# Reading a nanobody interface on a CHC2 zinc finger protein

The surface this nanobody covers is a patch of strands and loops, offering aromatic rings, positively charged side chains and exposed backbone. It belongs to a zinc finger CHC2-type domain-containing protein from Pseudomonadota.

Target sequence: MMTNQRKAARYSNTQAARKQNLNADYIKQTLAPRDLYRHELPGAPLKKHGWNDGGLCPFHSDNKPGSFRVNLATGAYKCFACGAAGADVIAFAMALYGLQFVEALAKLADDWGLAW

Starting nanobody: QVQLQESGGGLVQPGSSLRLSCAASGFTFDDYDMHWVRQAPGKGPEWVSIINDGGSITNYATSVKGRFSISRDNPSKTLYLQMNSLRPEDSAVYYCARIDPDTSSVDFDSAFPYRGQGTQVTVSS

Predicted starting complex, target first:
Amino acid sequence: MMTNQRKAARYSNTQAARKQNLNADYIKQTLAPRDLYRHELPGAPLKKHGWNDGGLCPFHSDNKPGSFRVNLATGAYKCFACGAAGADVIAFAMALYGLQFVEALAKLADDWGLAW
Amino acid sequence: QVQLQESGGGLVQPGSSLRLSCAASGFTFDDYDMHWVRQAPGKGPEWVSIINDGGSITNYATSVKGRFSISRDNPSKTLYLQMNSLRPEDSAVYYCARIDPDTSSVDFDSAFPYRGQGTQVTVSS
């Protein structure tokens, strides 16, 4: 029979294992780029399959859309005006919030209610 | 097959104006955002401007904003770049370009696989 210390340690290990199950592949398989970009880029139309107008670029002072593009199949983004770019939604979160990789994974999982 | 042909370049003095044209064929022009990009000798390619498929949205690189104006005529399948107050640093080969909507690449050359042979603009001081 497990003691209270062993039960607490097992519970603690289960929570740690859930946190350590976060990885980039899980986030990219579970979080649709359309959902993230619709939330983060208000006013962007986001109607097309791949590359879309992303509206105003969040990475430089721009008063007009057109130069900032997002890919709804891959999560990639590119601003032709300022050069900001990334290959997926994790890179976008890192750049947008100034986060390190693991911090960005945790933030995306927490904000979007993803299992971890 | 996608074909783009630029014209209207030339040798001009600083402060002059030029209007570039781009004739498009082999795709449904009206469905695509169009771009101008330029490349000076010994430099990498530089994005200049975008106009969306309907012509309602335009944007420009900081280096040309206020001096250049992009437009399109969808019935004639033609893209334009009006260049005013030209400077020596505007000297380049100018290309009209179309993005590949299905690529995942963020690299400039991979993002614009469809471009013409270019038209040379030389602004001589």
């Amino acid at each position: 029979m497990m003691t209270n210390q062993r039960k607490a340690a097992r519970y603690s290990n289960t929570q740690a294992a859930r946190k350590q199950n976060l990885n980039a592949d899980y986030i990219k398989q579970t979080l649709a780029p359309r959902d993230l970009y619709r939330h983060e880029l208000p006013g962007a139309p986001l109607k097309k399959h791949g590359w879309n107008d992303g509206g105003l670029c969040p990475f430089h002072s721009d008063n007009k859309p057109g130069s900032f593009r997002v890919n709804l199949a891959t999560g990639a983004y590119k601003c032709f005006a300022c050069g900001a770019a990334g290959a997926d939604v994790i890179a976008f979160a890192m750049a947008l919030y100034g986060l390190q990789f693991v911090e960005a994974l945790a933030k995306l999982a927490d904000d979007w209610g993803l299992a971890w | 097959q996608v074909q783009l042909q630029e014209s209207g370049g030339g040798l001009v003095q600083p402060g002059s104006s030029l209007r570039l044209s781009c004739a498009a064929s082999g795709f449904t022009f009206d469905d695509y955002d169009m771009h101008w990009v330029r490349q000076a000798p010994g430099k990498g390619p530089e994005w200049v401007s975008i106009i969306n498929d309907g012509g309602s949205i335009t944007n420009y690189a900081t280096s040309v904003k206020g001096r250049f104006s992009i437009s399109r005529d969808n019935p004639s399948k033609t893209l334009y770049l009006q260049m005013n107050s030209l400077r020596p640093e505007d000297s380049a080969v100018y290309y009209c370009a179309r993005i590949d909507p299905d690529t995942s690449s963020v690299d400039f050359d991979s993002a614009f696989p469809y471009r013409g042979q270019g038209t040379q603009v030389t602004v001589s001081s």

Every structure and binding change here is computed, with nothing measured in the lab. Numbering runs sequentially along each chain rather than by an antibody scheme.

At the start, the binder's CDR1 loop meets target Arg69 and Phe80, CDR2 lies along target Lys64 to Gly66, and CDR3 covers the area around target Trp51. Each trial alters the parent sequence, meaning the best design so far, and its substitutions are carried forward only if the variant improves on it.

## 1. I57Y and I99P

Is it true that the variant with I57Y and I99P binds more poorly than the parent sequence? Yes, it is predicted to bind less well.

In the parent, Ile57 of CDR2 rests against target Pro65, and Ile99 of CDR3 against target Trp51. The variant cannot be placed reliably. Tyrosine adds bulk and proline restricts the backbone, so either could be responsible.

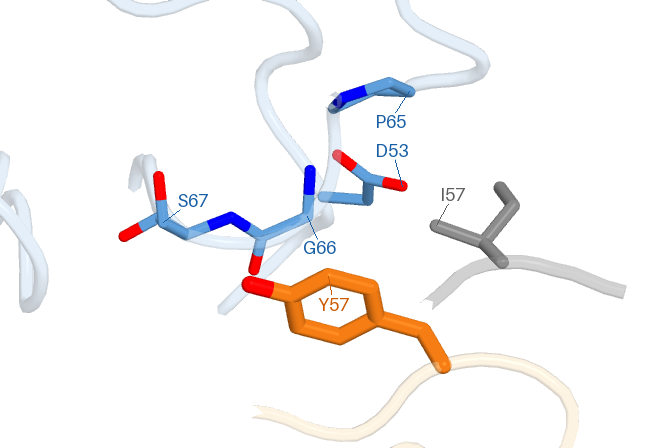
I57Y near target Asp53, Pro65 and Gly66, with the old side chain gray, the new one orange and target residues blue. In every panel, a dashed line is a polar contact in that particular model; the discussion ignores those that don't recur across predictions.

## 2. S104W

If S104W were the only difference from the parent sequence, would binding remain the same? Yes, predicted binding is about equal, so serine stays.

Binder Ser104 touches target Thr74. Tryptophan instead lies against target Trp51, Lys78 and Phe80, with a backbone hydrogen bond to Trp51. However, binder Ile99, Thr103 and Val106 each lose a contact, which may cancel the benefit.

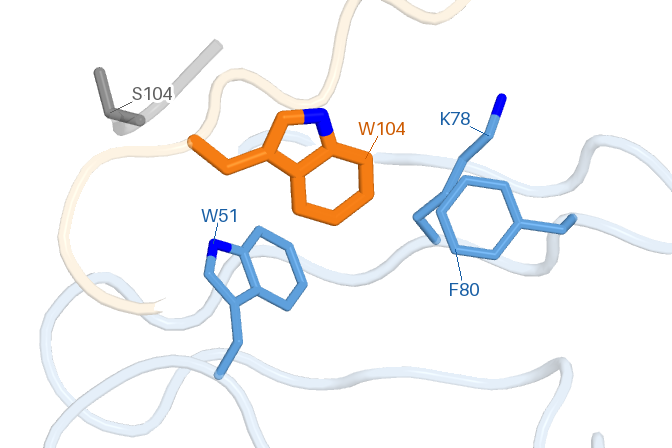
S104W with target Trp51, Lys78 and Phe80, the old binder overlaid on the new pose.

## 3. V106E

Does V106E compromise binding relative to the parent sequence? Yes, the predicted loss is large.

Val106 of CDR3 nestles against target Trp51, Lys78 and Ala85, and with glutamate no dependable pose emerges. Despite the nearby lysine, this spot probably suits a compact nonpolar group better than a charge that must shed water.

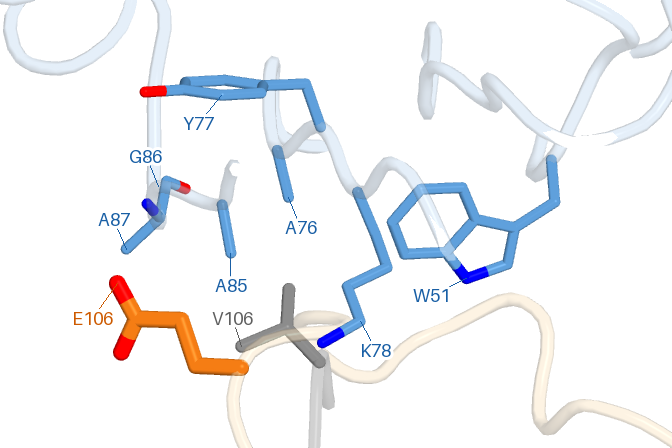
V106E near target Trp51, Lys78 and Ala85.

## 4. I57L and S105P

Do I57L and S105P together make a poorer binder than the parent sequence? Yes, modelled binding is far weaker.

Binder Ile57 contacts target Pro65, while binder Ser105 only grazes target Trp51. The variant's placement is uncertain, so contacts cannot tell us whether the altered branching at 57 or the stiffer backbone at 105 matters more.

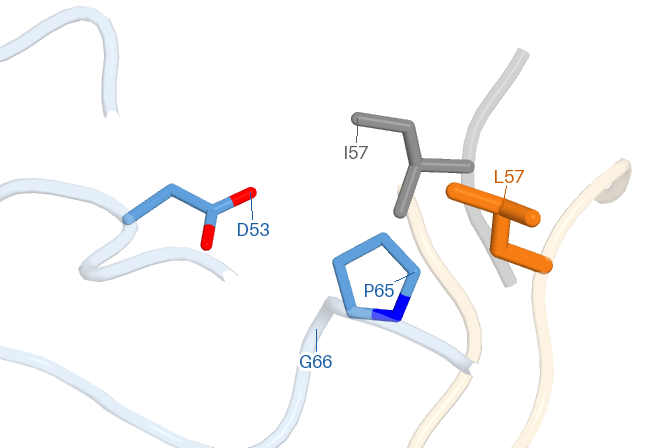
I57L near target Asp53, Pro65 and Gly66.

## 5. I99L

With I99L as the sole change, would binding stay the same? No, it is predicted to increase, and this variant becomes the parent sequence.

Leucine sits against target Trp51, just as isoleucine does. Further along CDR3, Asp102 gains a hydrogen bond to target His49, and Thr103 a backbone hydrogen bond to target Thr74. Binder Ile50, Ile57 and Ser104 lose their packing against target Gly66, Pro65 and Thr74, respectively. Moving the side chain's branch point outward may let the loop settle better while keeping the target's ring covered.

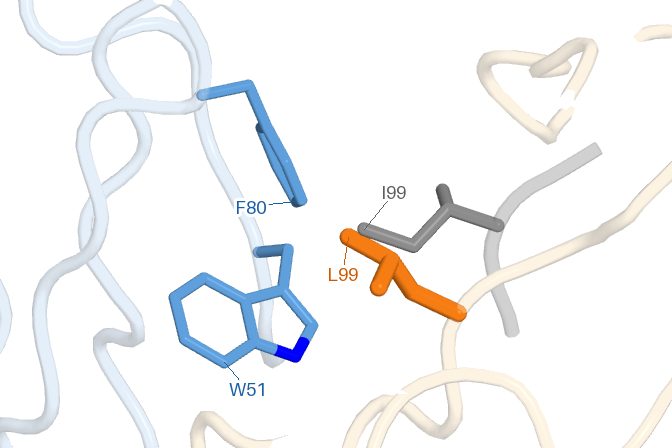
I99L beside target Trp51 and Phe80.

## 6. H35Q and L99I

Does pairing H35Q with L99I compromise binding? Yes, computed binding falls sharply.

In the parent, His35 meets target Phe80 and Leu99 meets target Trp51, but the variant has no trustworthy pose. Because L99I undoes the previous gain, this is simply the starting design plus H35Q. That design has a defined interface, which suggests that the histidine ring offers support a flexible glutamine cannot.

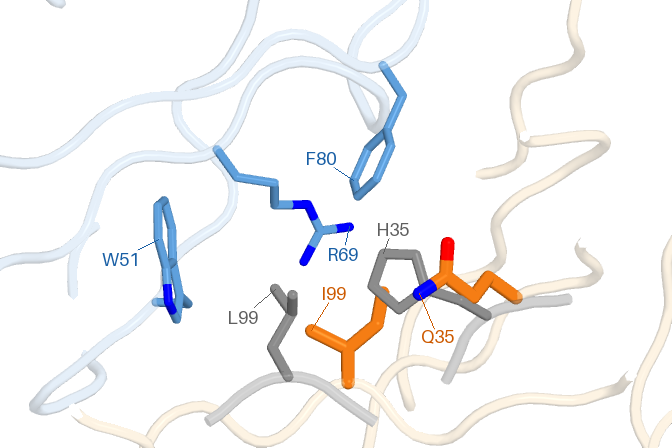
L99I and H35Q near target Trp51, Arg69 and Phe80.

## 7. I57W

Would a colleague be justified in thinking that I57W weakens binding? Yes, it is predicted to weaken it greatly.

Binder Ile57 now only brushes target Asp53, Pro65 and Gly66. Tryptophan might seem able to fill the gap, yet it leaves the complex without a reliable arrangement. Its rigid double ring may be too large for this site.

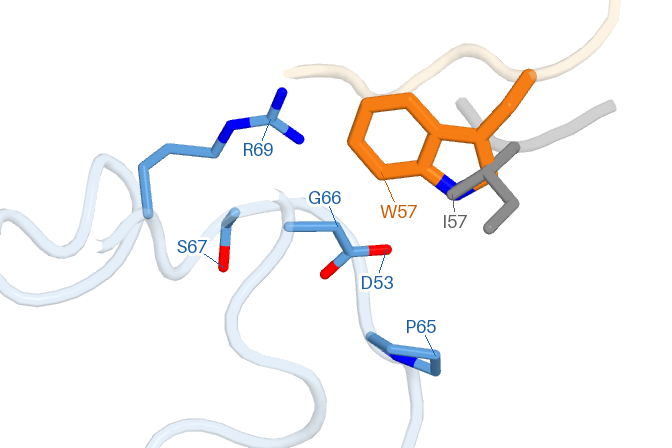
I57W near target Asp53, Pro65, Gly66 and Arg69.

## 8. D102T

If only D102T changed, would binding hold steady? No, it is expected to decrease.

Binder Asp102 hydrogen-bonds to target His49, whereas threonine finds no lasting partner. The backbone bond from binder Thr103 to target Thr74 also goes, and the packing lost in trial 5 returns. This reversal suggests that the two hydrogen bonds are worth more than that packing.

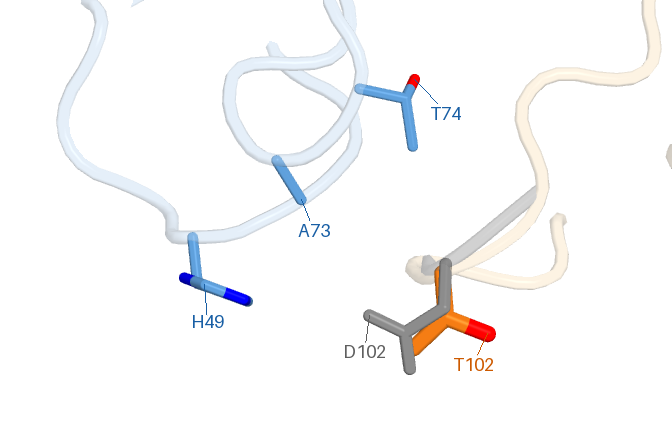
D102T near target His49, Ala73 and Thr74.

## 9. D33Y and V106D

Do D33Y and V106D impair binding relative to the parent sequence? Yes, severely, according to the prediction.

In the parent, Asp33 forms salt bridges with target Lys48 and Arg69, and Val106 touches target Ala85. The variant adopts a different pose. Its Tyr33 hydrogen-bonds to target His60 and Asp62 and lies along target Lys64 to Ser67, while its Asp106 hardly reaches target Gly50 and Trp51. New contacts need not mean a better interface, though the blame here cannot be divided.

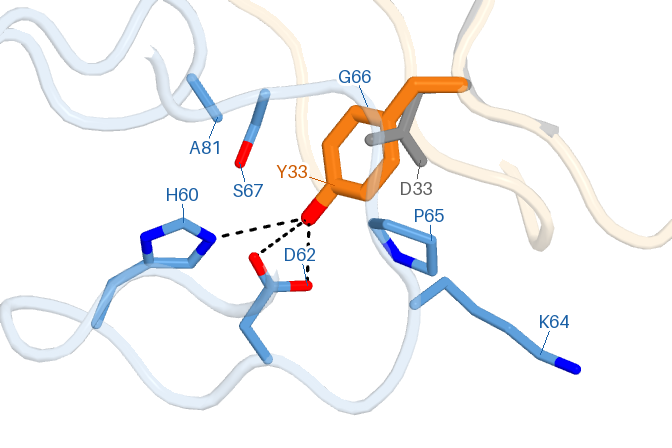
D33Y with target His60, Asp62 and Lys64 to Ser67, the old binder overlaid on the new pose.

## 10. I57Y

Is it true that I57Y alone gives poorer binding than the parent sequence? Yes, modelled binding is weaker.

Tyrosine presses against target Pro65 and Gly66, which binder Ile57 merely skims, so the contacts do not explain the loss. Together with trial 7, the result suggests that aromatic bulk fits poorly here.

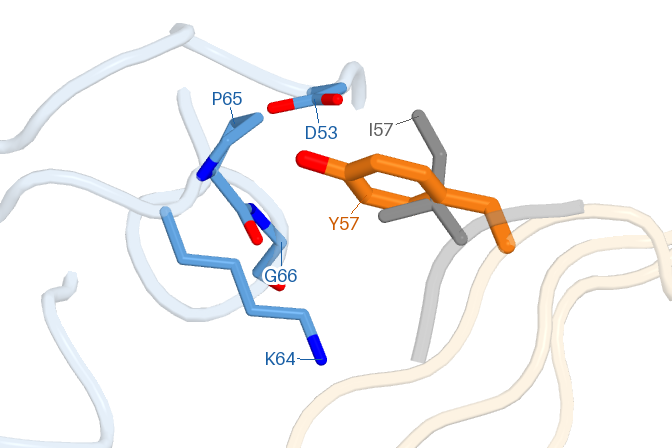
I57Y beside target Lys64, Pro65 and Gly66.

## 11. P101T

Would binding be unchanged if P101T were the only substitution? No, it is predicted to drop.

The backbone of binder Pro101 hydrogen-bonds to target Asn71, while threonine makes only glancing contact with target Gly50 and Trp51. As in trial 8, binder Thr103 loses its bond to target Thr74 and the older packing returns. Proline's rigidity probably holds CDR3 in shape for these backbone bonds.

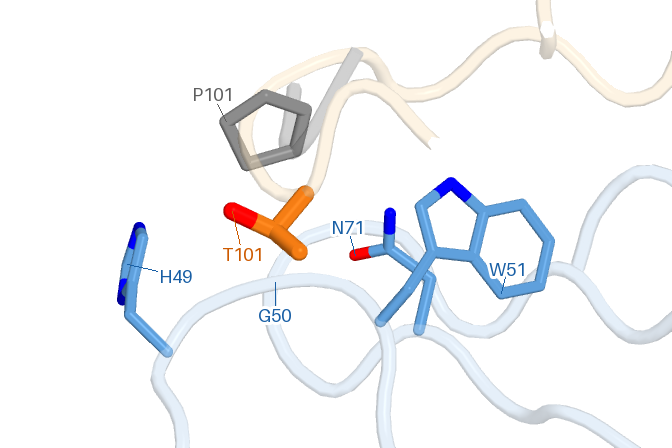
P101T near target Gly50, Trp51 and Asn71.

## 12. I50Q

Does I50Q compromise binding? Yes, computed binding is weaker than the parent's.

Binder Ile50 leans on target Arg69, but glutamine lies against target Phe80 instead. Binder Asp53 and Ile57 gain some packing, while binder His35 loses target Phe80 and CDR2 loses hydrogen bonds to target Lys64 and Pro65. A polar side chain here seems to unsettle its neighbours.

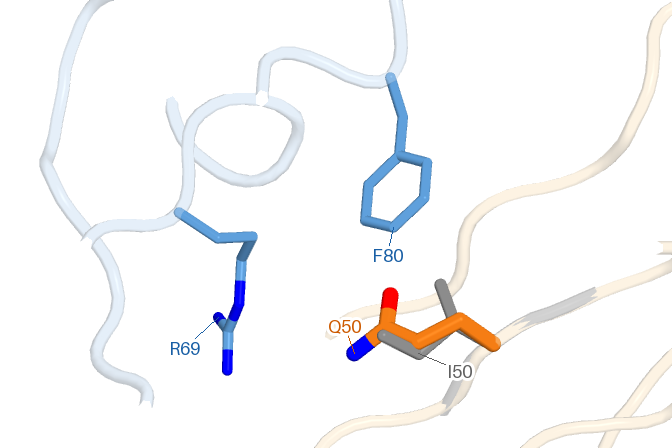
I50Q with target Arg69 and Phe80, the old binder overlaid on the new pose.

## 13. D53W

Does the D53W variant bind more poorly than the parent sequence? Yes, it is predicted to be much weaker.

The binder's own Asp53 forms a salt bridge with target Lys48, and with tryptophan no convincing pose appears. Losing the negative charge is a likely cause, although added bulk could contribute.

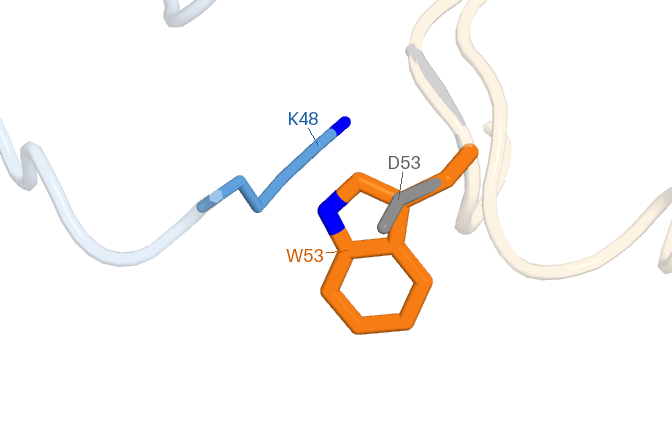
D53W near target Lys48, the variant overlaid on the parent's pose.

## 14. D33L

If D33L were the only difference, would binding remain the same? No, it is expected to fall steeply.

Leucine resembles binder Asp33 in shape but cannot form its salt bridges to target Lys48 and Arg69, and the variant has no settled position. Unlike trial 9, this isolates position 33 and points to charge as its contribution.

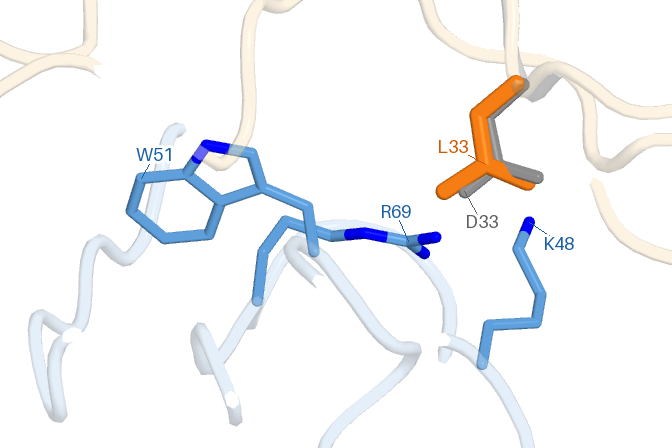
D33L near target Lys48, Trp51 and Arg69, the variant overlaid on the parent's pose.

## 15. N59S

Does N59S impair binding relative to the parent sequence? No, it roughly matches it in the prediction, so asparagine stays.

Binder Asn59 hydrogen-bonds to the backbone of target Pro65 and touches target Gly66. Serine gives up that bond but fits against target Gly66 and Ser67. Either small polar residue appears acceptable beside this loop.

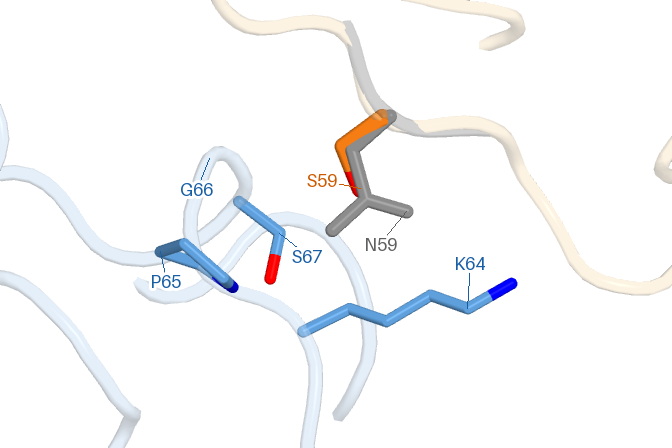
N59S alongside target Lys64 to Ser67.

## 16. D100W

Is it true that D100W makes a poorer binder than the parent sequence? Yes, predicted binding is far weaker.

Binder Asp100 hydrogen-bonds to target Trp51 through its backbone, and the variant cannot be positioned with confidence. Tryptophan has the same backbone atoms, so that contact alone does not explain the result. The larger side chain may distort CDR3.

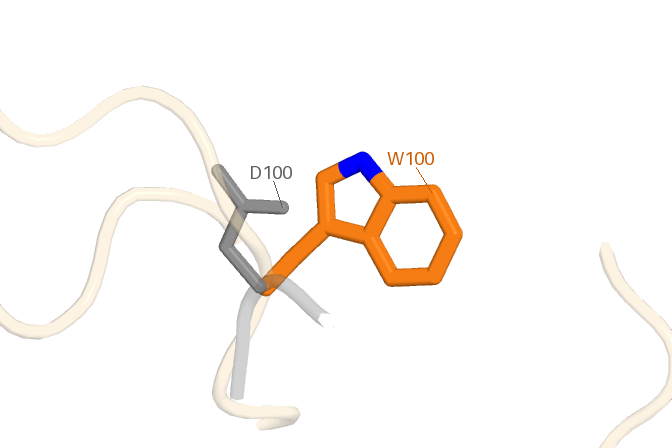
D100W, with the variant overlaid on the parent's pose and no target residue close enough to draw.

## 17. T58S and A111I

If T58S and A111I were the only differences, would binding remain the same? No, it is predicted to increase greatly, and both substitutions are kept.

Binder Ser58 retains threonine's backbone hydrogen bond to target Lys64. Binder Ala111 has no consistent contact, whereas isoleucine reaches target Trp51, Lys78 and Phe80. Binder Ser104 also regains target Thr74. Nonpolar packing against the two rings and the lysine's hydrocarbon stem is a plausible explanation, but neither substitution is tested alone.

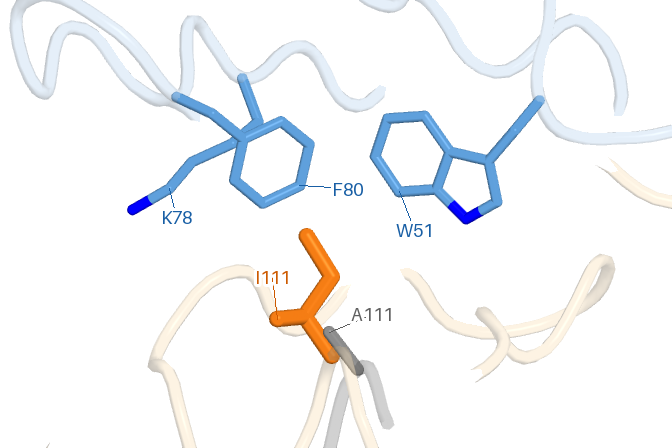
A111I beside target Trp51, Lys78 and Phe80.

## What this target wants from a binder

The best design carries T58S, I99L and A111I. Its interface is confidently modelled, and its predicted binding is far better than the starting design's.

Final nanobody: QVQLQESGGGLVQPGSSLRLSCAASGFTFDDYDMHWVRQAPGKGPEWVSIINDGGSISNYATSVKGRFSISRDNPSKTLYLQMNSLRPEDSAVYYCARLDPDTSSVDFDSIFPYRGQGTQVTVSS

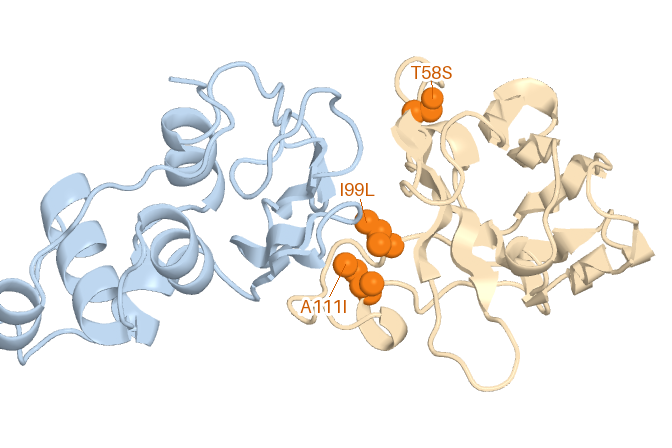
The whole final complex, with the target pale blue, the binder pale orange and the T58S, I99L and A111I side chains as orange spheres.

The predictions favor nonpolar cover for target Trp51, Phe80 and Ala85. Binder Leu99, Val106 and Ile111 supply aliphatic side chains, while the rings of binder His35, Trp47 and Phe112 meet target Phe80. They also favor aspartate at binder positions 33 and 53, both facing target Lys48. Target Arg69 pairs with binder Asp33 and rests against nonpolar binder Ile50.

In CDR3, the favored designs keep Asp100, Pro101 and Asp102, which hydrogen-bond to target Trp51, Asn71 and His49, respectively. Small polar residues at binder positions 58 and 59 suit the target loop around Lys64, and binder position 104 tolerates serine or tryptophan.

The predictions argue against aromatic bulk at binder positions 53, 57 and 100, a negative charge at 106, glutamine at 50 and probably 35, and removing the charge at 33.